Redesigning a minibinder for the major curlin subunit

The target is the major curlin subunit from Enterobacteriaceae, or possibly one domain of it.

Target sequence: MTITQHGGGNGADVGQGSDDSSIDLTQRGFGNSATLDQWNGKNSEMTVKQFGGGNGAAVDQTASNSSVNVTQVGFGNNATAHQY

Starting binder: SNTINITAVNGAGLPPEGLEKAVAILLAFAKMSEKEIRRFLRDAFGVPEDDEEIIKRFRRLIKKFANASPKEQPKVIAEMAAFVKELVALLDS

In silico complex, binder last:
């Protein structure tokens, strides 16, 4: 799991309990928020990139051999992904 | 294998909740001193503090937003988002 935060006021709540799996979160700017949960899977990938301000992402991944990619550029974008 | 891809770049039009958040962020930028702006752009996007062109463009957009009517605000938010996209592209070069 890799969490990279640049700027101020960025927040992340990340939980990982999947085998041979990865989470890569990058936040650049101000006030970006991510809630990322990766559980009960195998060989799963999660990549979240938030560039700007006030972007929100919520990802819940329990699927195996699967990937979720979220990219937000700008201000006030919200994204939700559920992959089971 | 399954893949979910979500890509959002502000163009025009945000739902009300997103617009409120965007407005709050840009108004916060309007309260920043020039020194704070330089430090923020360096910390967030790797902009050298003496890159006067990029800094001037950011300050110009902030001022444009501060002077915008509510009807104009979504357009200026989109302009700022495009500027952020440019900064991200420079990091990748």
């Amino acid at each position: 799991m890799t969490i990279t935060q640049h700027g101020g006021g960025n927040g992340a709540d990340v939980g990982q309990g999947s085998d041979d799996s990865s989470i890569d979160l990058t936040q650049r700017g101000f006030g970006n928020s991510a809630t990322l949960d990766q559980w009960n899977g195998k060989n799963s990938e999660m990549t979240v990139k938030q560039f700007g301000g006030g972007n929100g992402a919520a990802v819940d991944q329990t699927a195996s051999n699967s990937s979720v990619n979220v990219t937000q550029v700008g201000f006030g974008n919200n994204a939700t992904a559920h992959q089971y | 294998s399954n893949t979910i891809n979500i890509t959002a770049v502000n163009g025009a039009g945000l739902p009300p909740e997103g617009l409120e958040k965007a407005v709050a962020i840009l108004l916060a930028f309007a309260k920043m001193s020039e020194k704070e702006i330089r430090r923020f752009l360096r910390d967030a996007f790797g902009v050298p503090e003496d890159d006067e062109e990029i800094i001037k463009r950011f300050r110009r957009l902030i001022k444009k937003f501060a002077n915008a009517s509510p009807k104009e605000q979504p357009k200026v938010i989109a302009e700022m988002a495009a500027f952020v996209k440019e900064l991200v592209a420079l990091l990748d070069s």

All structures and binding changes here are computational predictions, not measurements.

What does A81G do to the starting binder? A81, in its fourth helix, only grazes target V73, G74 and F75.

Prediction: The ranking is about the same, so the starting design stays. Glycine grazes the same residues, and binder V84 picks up target G52. The alanine's methyl group probably contributes little.

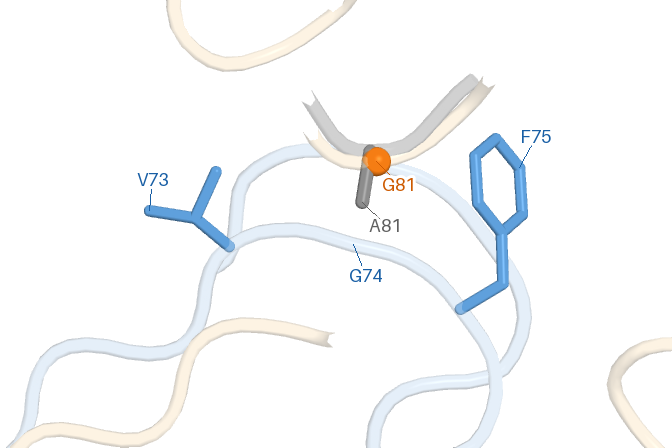
A81G beside target V73, G74 and F75, with the old side chain gray, the new one orange and the target's residues blue. These views use one predicted model apiece and draw its polar contacts as dashes; some don't hold up in repeat predictions, and the text doesn't count them.

How about N2K/A8Q/K85Y? Binder N2 makes backbone hydrogen bonds to target S67 and Q83. A8, on the binder's strand, pairs with the backbone of target T71 and V73 and touches N77, while K85 skims V73.

Prediction: The modelled interface is essentially unchanged, and the mutant is set aside. K2 keeps the backbone bonds, Q8 adds hydrogen bonds to target Q72 and the N78 backbone, and Y85 rests against V73. These extra contacts bring no net gain.

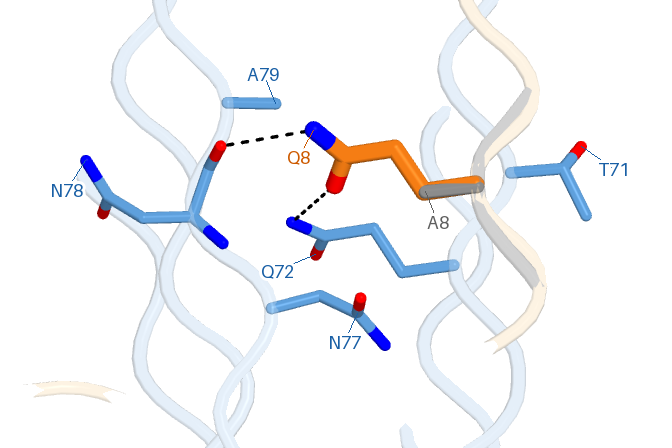
A8Q with target T71, Q72, N77, N78 and A79.

What happens with I6D/K21Q/L91F? Binder I6 pairs with the backbone of target N69 and T71 and lies against V70. K21, in the first helix, is loosely near target G54, G76 and N78, and L91, in the fourth, leans on R28.

Prediction: This mutant ranks worse. D6 keeps the strand pairing but loses V70, and F91 has no steady contact, although Q21 meets G54 and binder D92 forms a salt bridge with target R28. Putting a charge beside a hydrophobic valine is one plausible cost.

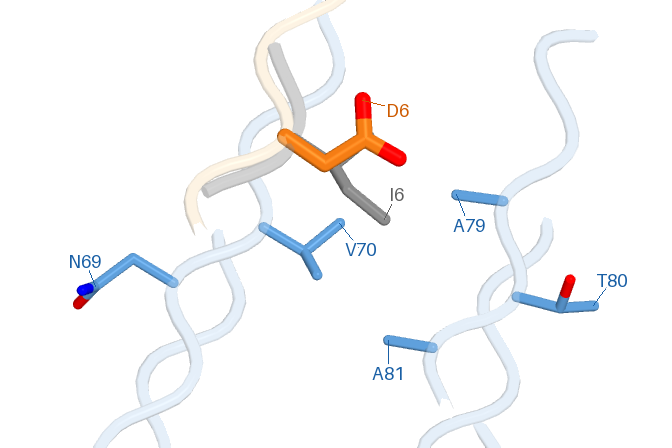
I6D with target N69, V70, A79, T80 and A81.

And I4T/D43V/A81Y? Binder I4 pairs with target S67 and N69 and nestles against V68 and Q83. D43, in the second helix, brushes target H6 and G7, and A81 grazes the stretch from V73 to F75.

Prediction: It is predicted to bind worse. T4 hydrogen-bonds to Q83 but gives up V68, and V43 stays peripheral. Y81 presses on V73 and G74, while binder V9 and F29 lose target V73 and F75, respectively. Either lost hydrophobic cover or crowding by tyrosine could be responsible.

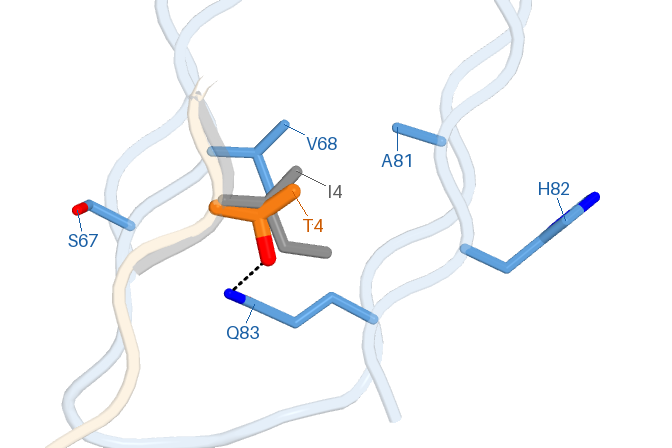
I4T with target S67, V68, A81, H82 and Q83.

How does A8Q/F45Y/V88I compare? Binder A8 is strand-paired and touches target N77, F45 in the second helix covers R28 and G29, and V88 in the fourth meets F51.

Prediction: The modelled interface improves, making this the best design so far. Q8 again bonds to Q72 and the N78 backbone. Y45 stays on R28 and adds a hydrogen bond to the backbone of target G52, which binder V84 now touches, and I88 keeps F51. Since A8Q brought no gain in its earlier company, the other substitutions may matter, but none is tested alone.

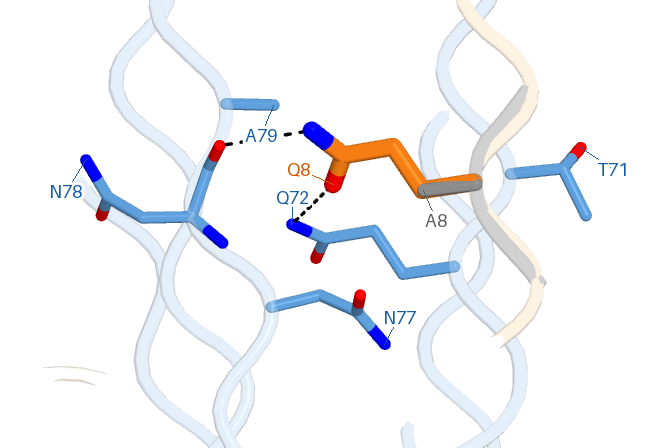
A8Q with target T71, Q72, N77, N78 and A79.

What if that design takes L14I/A22V/I88M? Binder L14, in a loop, skims target F75, G76 and N77. A22 in the first helix sits against F75, and I88 against F51.

Prediction: The mutant ranks far worse. I14 has no steady contact, and M88 reaches R28 as well as F51. V22 still meets F75, but binder I25 loses both G53 and F75. The branched valine may be too bulky here, easing its helix away from the target.

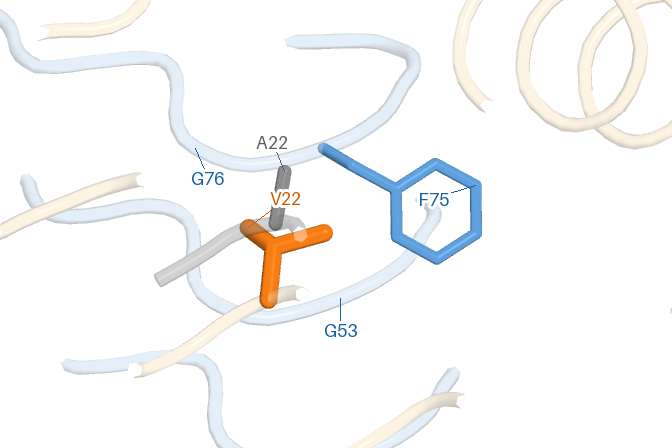
A22V with target G53, F75 and G76.

What comes of moving a hydroxyl with F40Y/Y45F? Binder F40 lies over target G29 and F30, while Y45 touches R28 and bonds to the G52 backbone.

Prediction: The modelled interface deteriorates. Y40 keeps the same partners, but F45 cannot make the G52 hydrogen bond. Binder V84 also loses G52, and binder F29 loses target F30. This suggests that the Y45 hydroxyl is useful, though F40Y could share the blame.

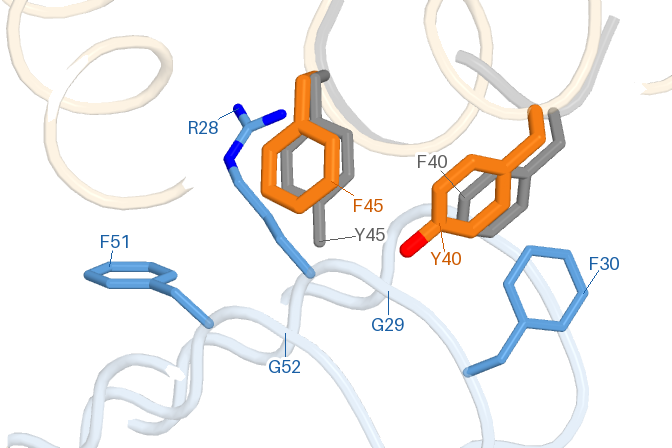
Y45F and F40Y with target R28, G29, F30, F51 and G52.

What about I6L/T7S on the binder's strand? I6 rests on target V70, and T7 has only a glancing contact with T71.

Prediction: There is no real change in rank, and neither substitution is kept. L6 preserves the backbone pairing and trades V70 for A79, while S7 stays marginal. One hydrophobic contact seems able to stand in for another.

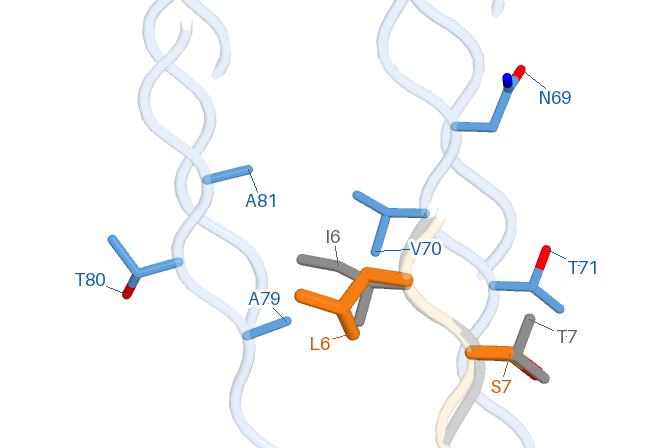
I6L and T7S with target N69, V70, T71, A79, T80 and A81.

How does N5D/Q8A/L91A fare? Binder N5 hydrogen-bonds to target N69, Q8 bonds to Q72 and the N78 backbone, and L91 lies along R28.

Prediction: Binding is predicted to be worse. D5 retains its bond, but A8 loses those of the glutamine side chain, and A91 hardly reaches R28, which binder I88 now touches. Both shortened side chains are plausible causes, as is the new charge.

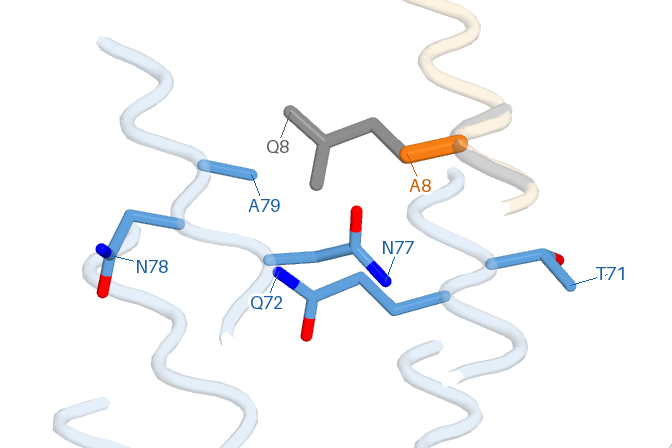
Q8A with target T71, Q72, N77, N78 and A79.

What follows from N10T/F40E/L91Q? Binder N10, just past the strand, hydrogen-bonds to target V73, F75 and N77 and lies against G74 and F75. F40 covers G29 and F30, and L91 meets R28.

Prediction: It ranks worse. T10 keeps hydrogen bonds to the same residues but no longer nestles against F75, while E40 and Q91 make only faint contact. Replacing hydrophobic side chains with polar ones probably leaves F30 and the hydrocarbon stem of R28 poorly covered.

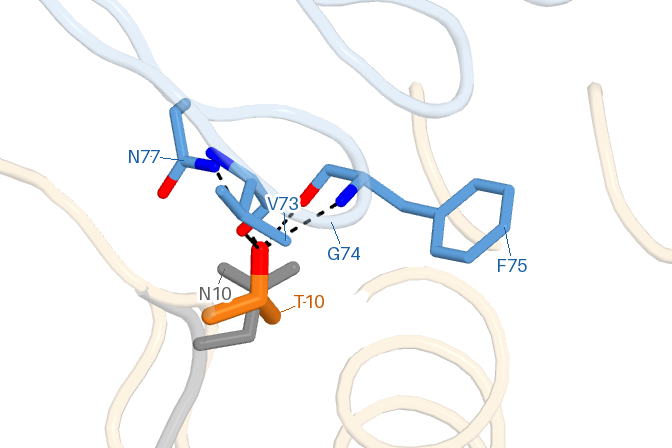
N10T with target V73, G74, F75 and N77.

And T7Q/V9K? Both sit on the binder's strand, T7 brushing target T71 and V9 resting on V73.

Prediction: The ranking holds about level, so the best design so far stays. Q7 and K9 only skim those residues, and binder V84 loses V73 too. These positions appear to tolerate long polar side chains.

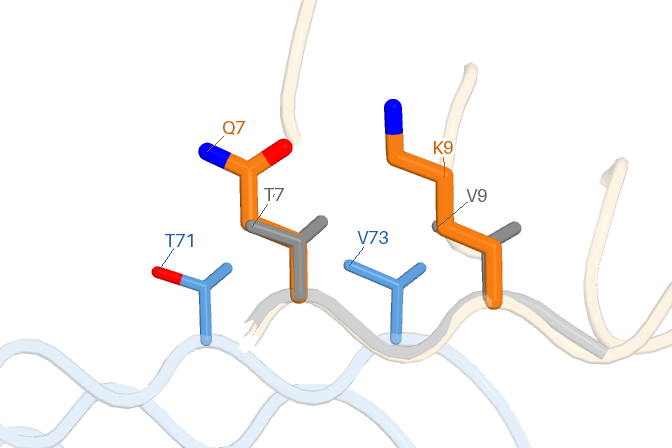
V9K and T7Q with target T71 and V73.

What does I6T/V84S/L91V do? Binder I6 touches target V70 and L91 touches R28. V84, in the fourth helix, sits among target F51, G52, V73 and F75.

Prediction: The modelled interface deteriorates sharply. T6 loses V70, S84 and V91 keep only weak contacts, and binder Y45 comes away from R28. Hydrophobic packing thins in several places at once, which likely explains the drop without singling out a substitution.

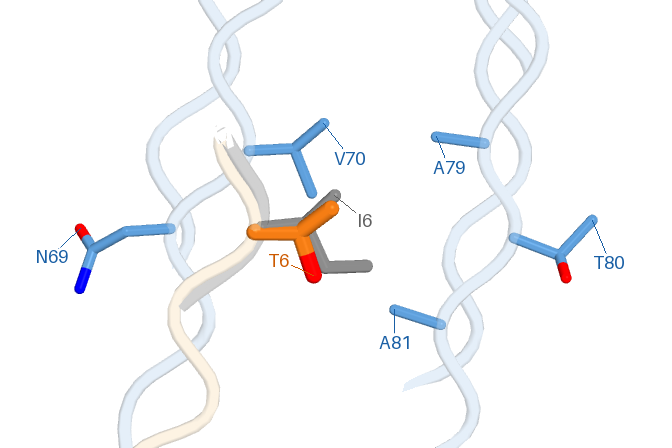
I6T with target N69, V70, A79, T80 and A81.

How about I88F alone? Binder I88 lies against target F51.

Prediction: This mutant is predicted to bind far worse. F88 still touches F51, and binder Y45 gains a bond to the R28 backbone, but binder F29 loses target F30 and V84 loses G52. The ring is probably too large for a spot that accommodates valine or isoleucine, and disturbs the surrounding packing.

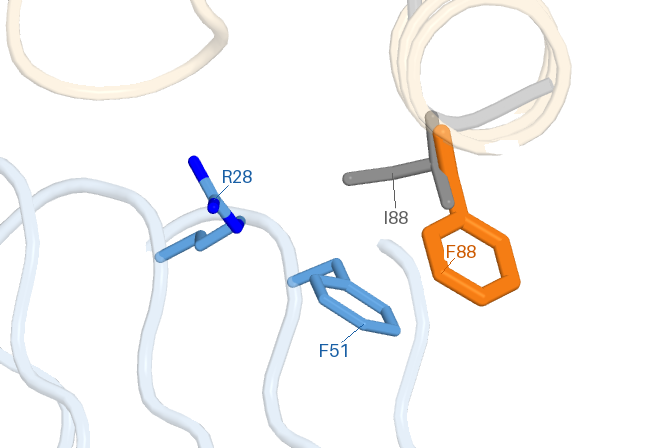
I88F with target R28 and F51.

What happens with V9Q/I25V? Binder V9 rests on target V73, and I25, in the first helix, touches F30, G53 and F75.

Prediction: It ranks better and becomes the best design so far. Q9 and V25 keep the same partners, while binder K21 loses target G54 and V84 loses V73. The contacts do not explain the gain. A smaller residue at 25 might fit more easily, but the two effects cannot be separated.

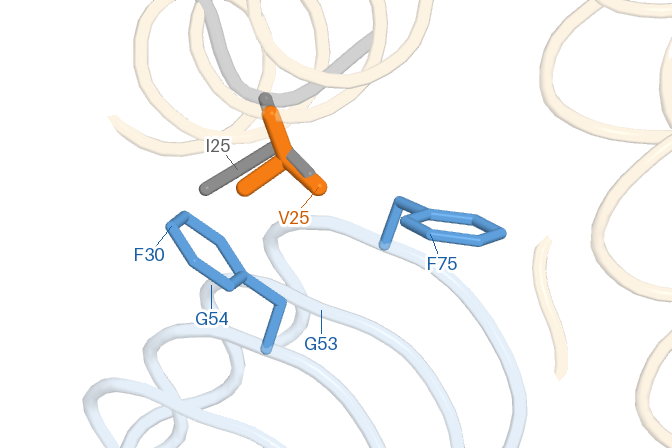
I25V with target F30, G53, G54 and F75.

What about adding F40Y/M80S? Binder F40 now touches target G7, G29 and F30, and M80, in the fourth helix, touches F75.

Prediction: The result is roughly a tie, and the mutant is not kept. Y40 holds G29 and F30, and S80 still meets F75, though binder N10 and F29 stop resting against it. Tyrosine seems acceptable at 40, which points toward Y45F as the cost in the earlier F40Y/Y45F mutant.

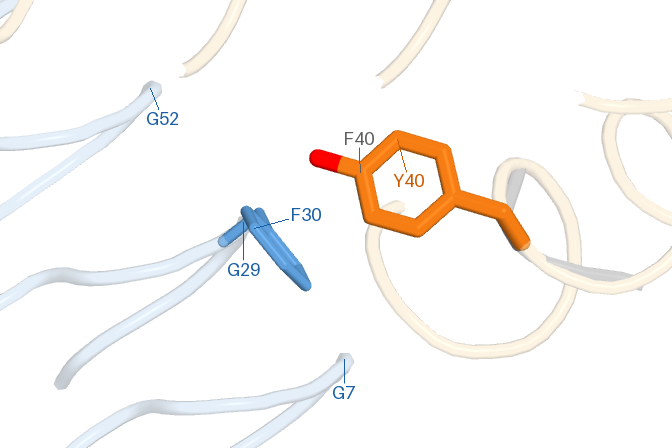
F40Y with target G7, G29, F30 and G52.

How does I77S/L91K compare? Both are in the binder's fourth helix, where I77 lies against target F75 and L91 against R28.

Prediction: The ranking is far worse. S77 scarcely reaches F75, and K91 stays against R28 but puts one positive charge beside another. Charge repulsion and lost cover on the aromatic ring could both contribute.

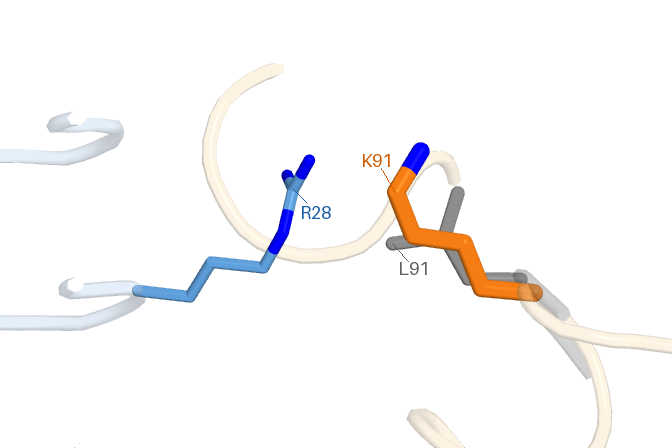
L91K beside target R28.

What does G18T change? G18, in the binder loop before the first helix, just brushes target G76.

Prediction: The modelled interface is no better or worse overall, so glycine stays. T18 rests on G76 and bonds to its backbone, but binder N10 loses its backbone bond to target V73 and V25 loses F30. The gains and losses may cancel.

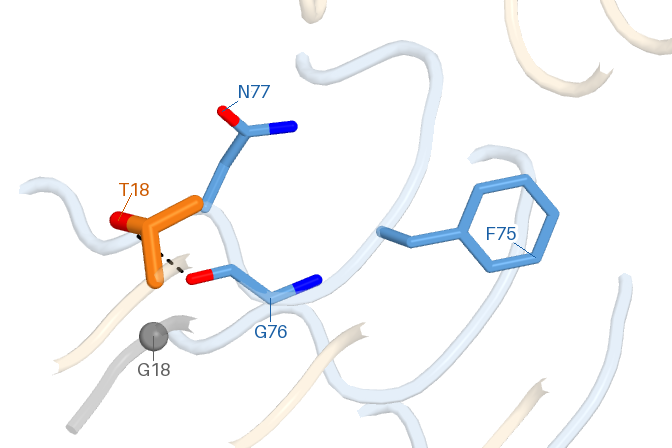
G18T with target F75, G76 and N77.

And A12P? Binder A12 lies in the same loop and has no steady contact with the target.

Prediction: The mutant is predicted to bind better and becomes the best design so far. P12 has no steady contact either, but binder P16 now touches target G76 and G18 forms a backbone hydrogen bond with it. Binder N10 gives up its V73 backbone bond and its packing against F75. Proline restricts the backbone, so it may favor a loop shape that suits G76.

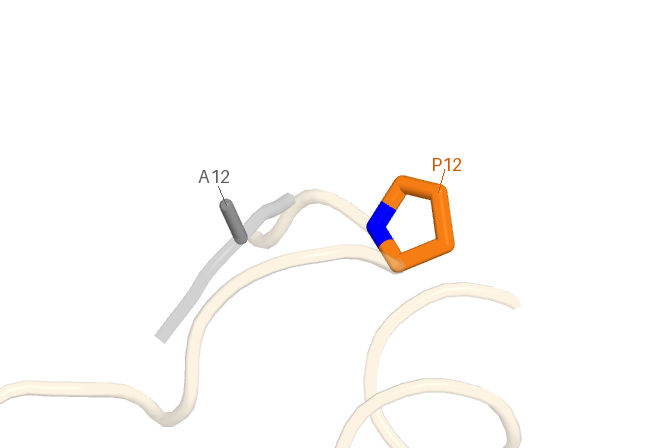
A12P, with the old binder laid onto the new pose and no target residue close enough to draw.

What comes of A22W/F29R? Both lie in the binder's first helix, A22 against target F75 and F29 against F30 and F75.

Prediction: It ranks far worse, and the model cannot place the binder with confidence, so no new contacts can be read. Tryptophan may overfill the space at 22, as valine possibly did, while arginine puts a charge where an aromatic ring met two others.

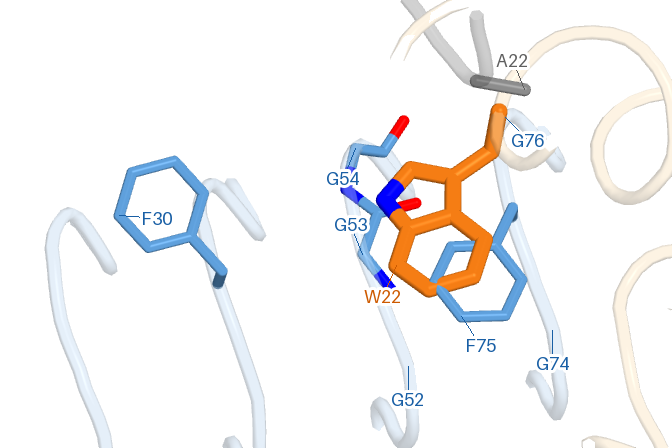
A22W laid onto the earlier design's pose, with target F30, G52, G53, G54, G74, F75 and G76.

The overall best design carries A8Q/V9Q/A12P/I25V/F45Y/V88I. It ranks far better than the start, and its interface is predicted with confidence.

Final binder: SNTINITQQNGPGLPPEGLEKAVAVLLAFAKMSEKEIRRFLRDAYGVPEDDEEIIKRFRRLIKKFANASPKEQPKVIAEMAAFVKELIALLDS

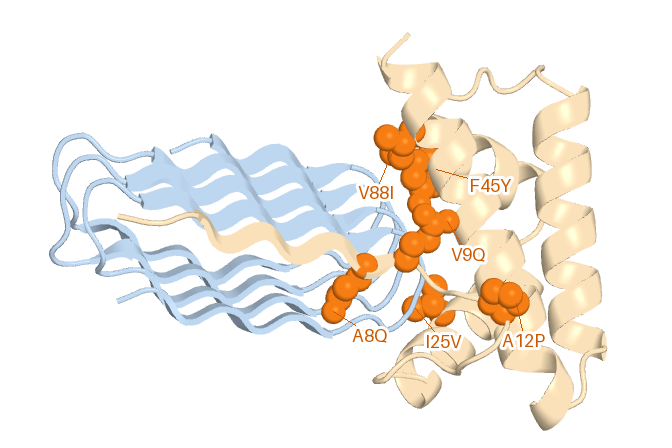
The whole final complex, with the target pale blue, the binder pale orange and the side chains that differ from the start as orange spheres.

So what does this target want? The predictions favor a binder strand that pairs with the target's backbone from S67 to V73. Hydrophobic side chains at binder positions 4 and 6 cover target V68 and V70, and glutamine at 8 reaches Q72 and N78, while 7 and 9 accept polar residues. In the following loop, N10 bonds to target F75 and N77, and proline at 12 is favored, apparently for shaping the approach to G76.

On the helices, the predictions favor closely fitted hydrophobic packing. Target F75 is surrounded by binder A22, V25, L26, F29, I77, M80 and V84. Target F30 pairs well with an aromatic ring at binder 40, and F51 with valine at 84 and isoleucine at 88. Tyrosine at 45 supplies a hydrogen bond to the target's G52 backbone, and leucine at 91 lies along R28.

The clearest thing to avoid is phenylalanine at binder 88. Larger residues at 22, polar ones at 4, 6, 77 or 84, a charge at 29 or 40, and replacements for L91, notably lysine beside target R28, also look unfavorable, though each is seen only alongside other substitutions.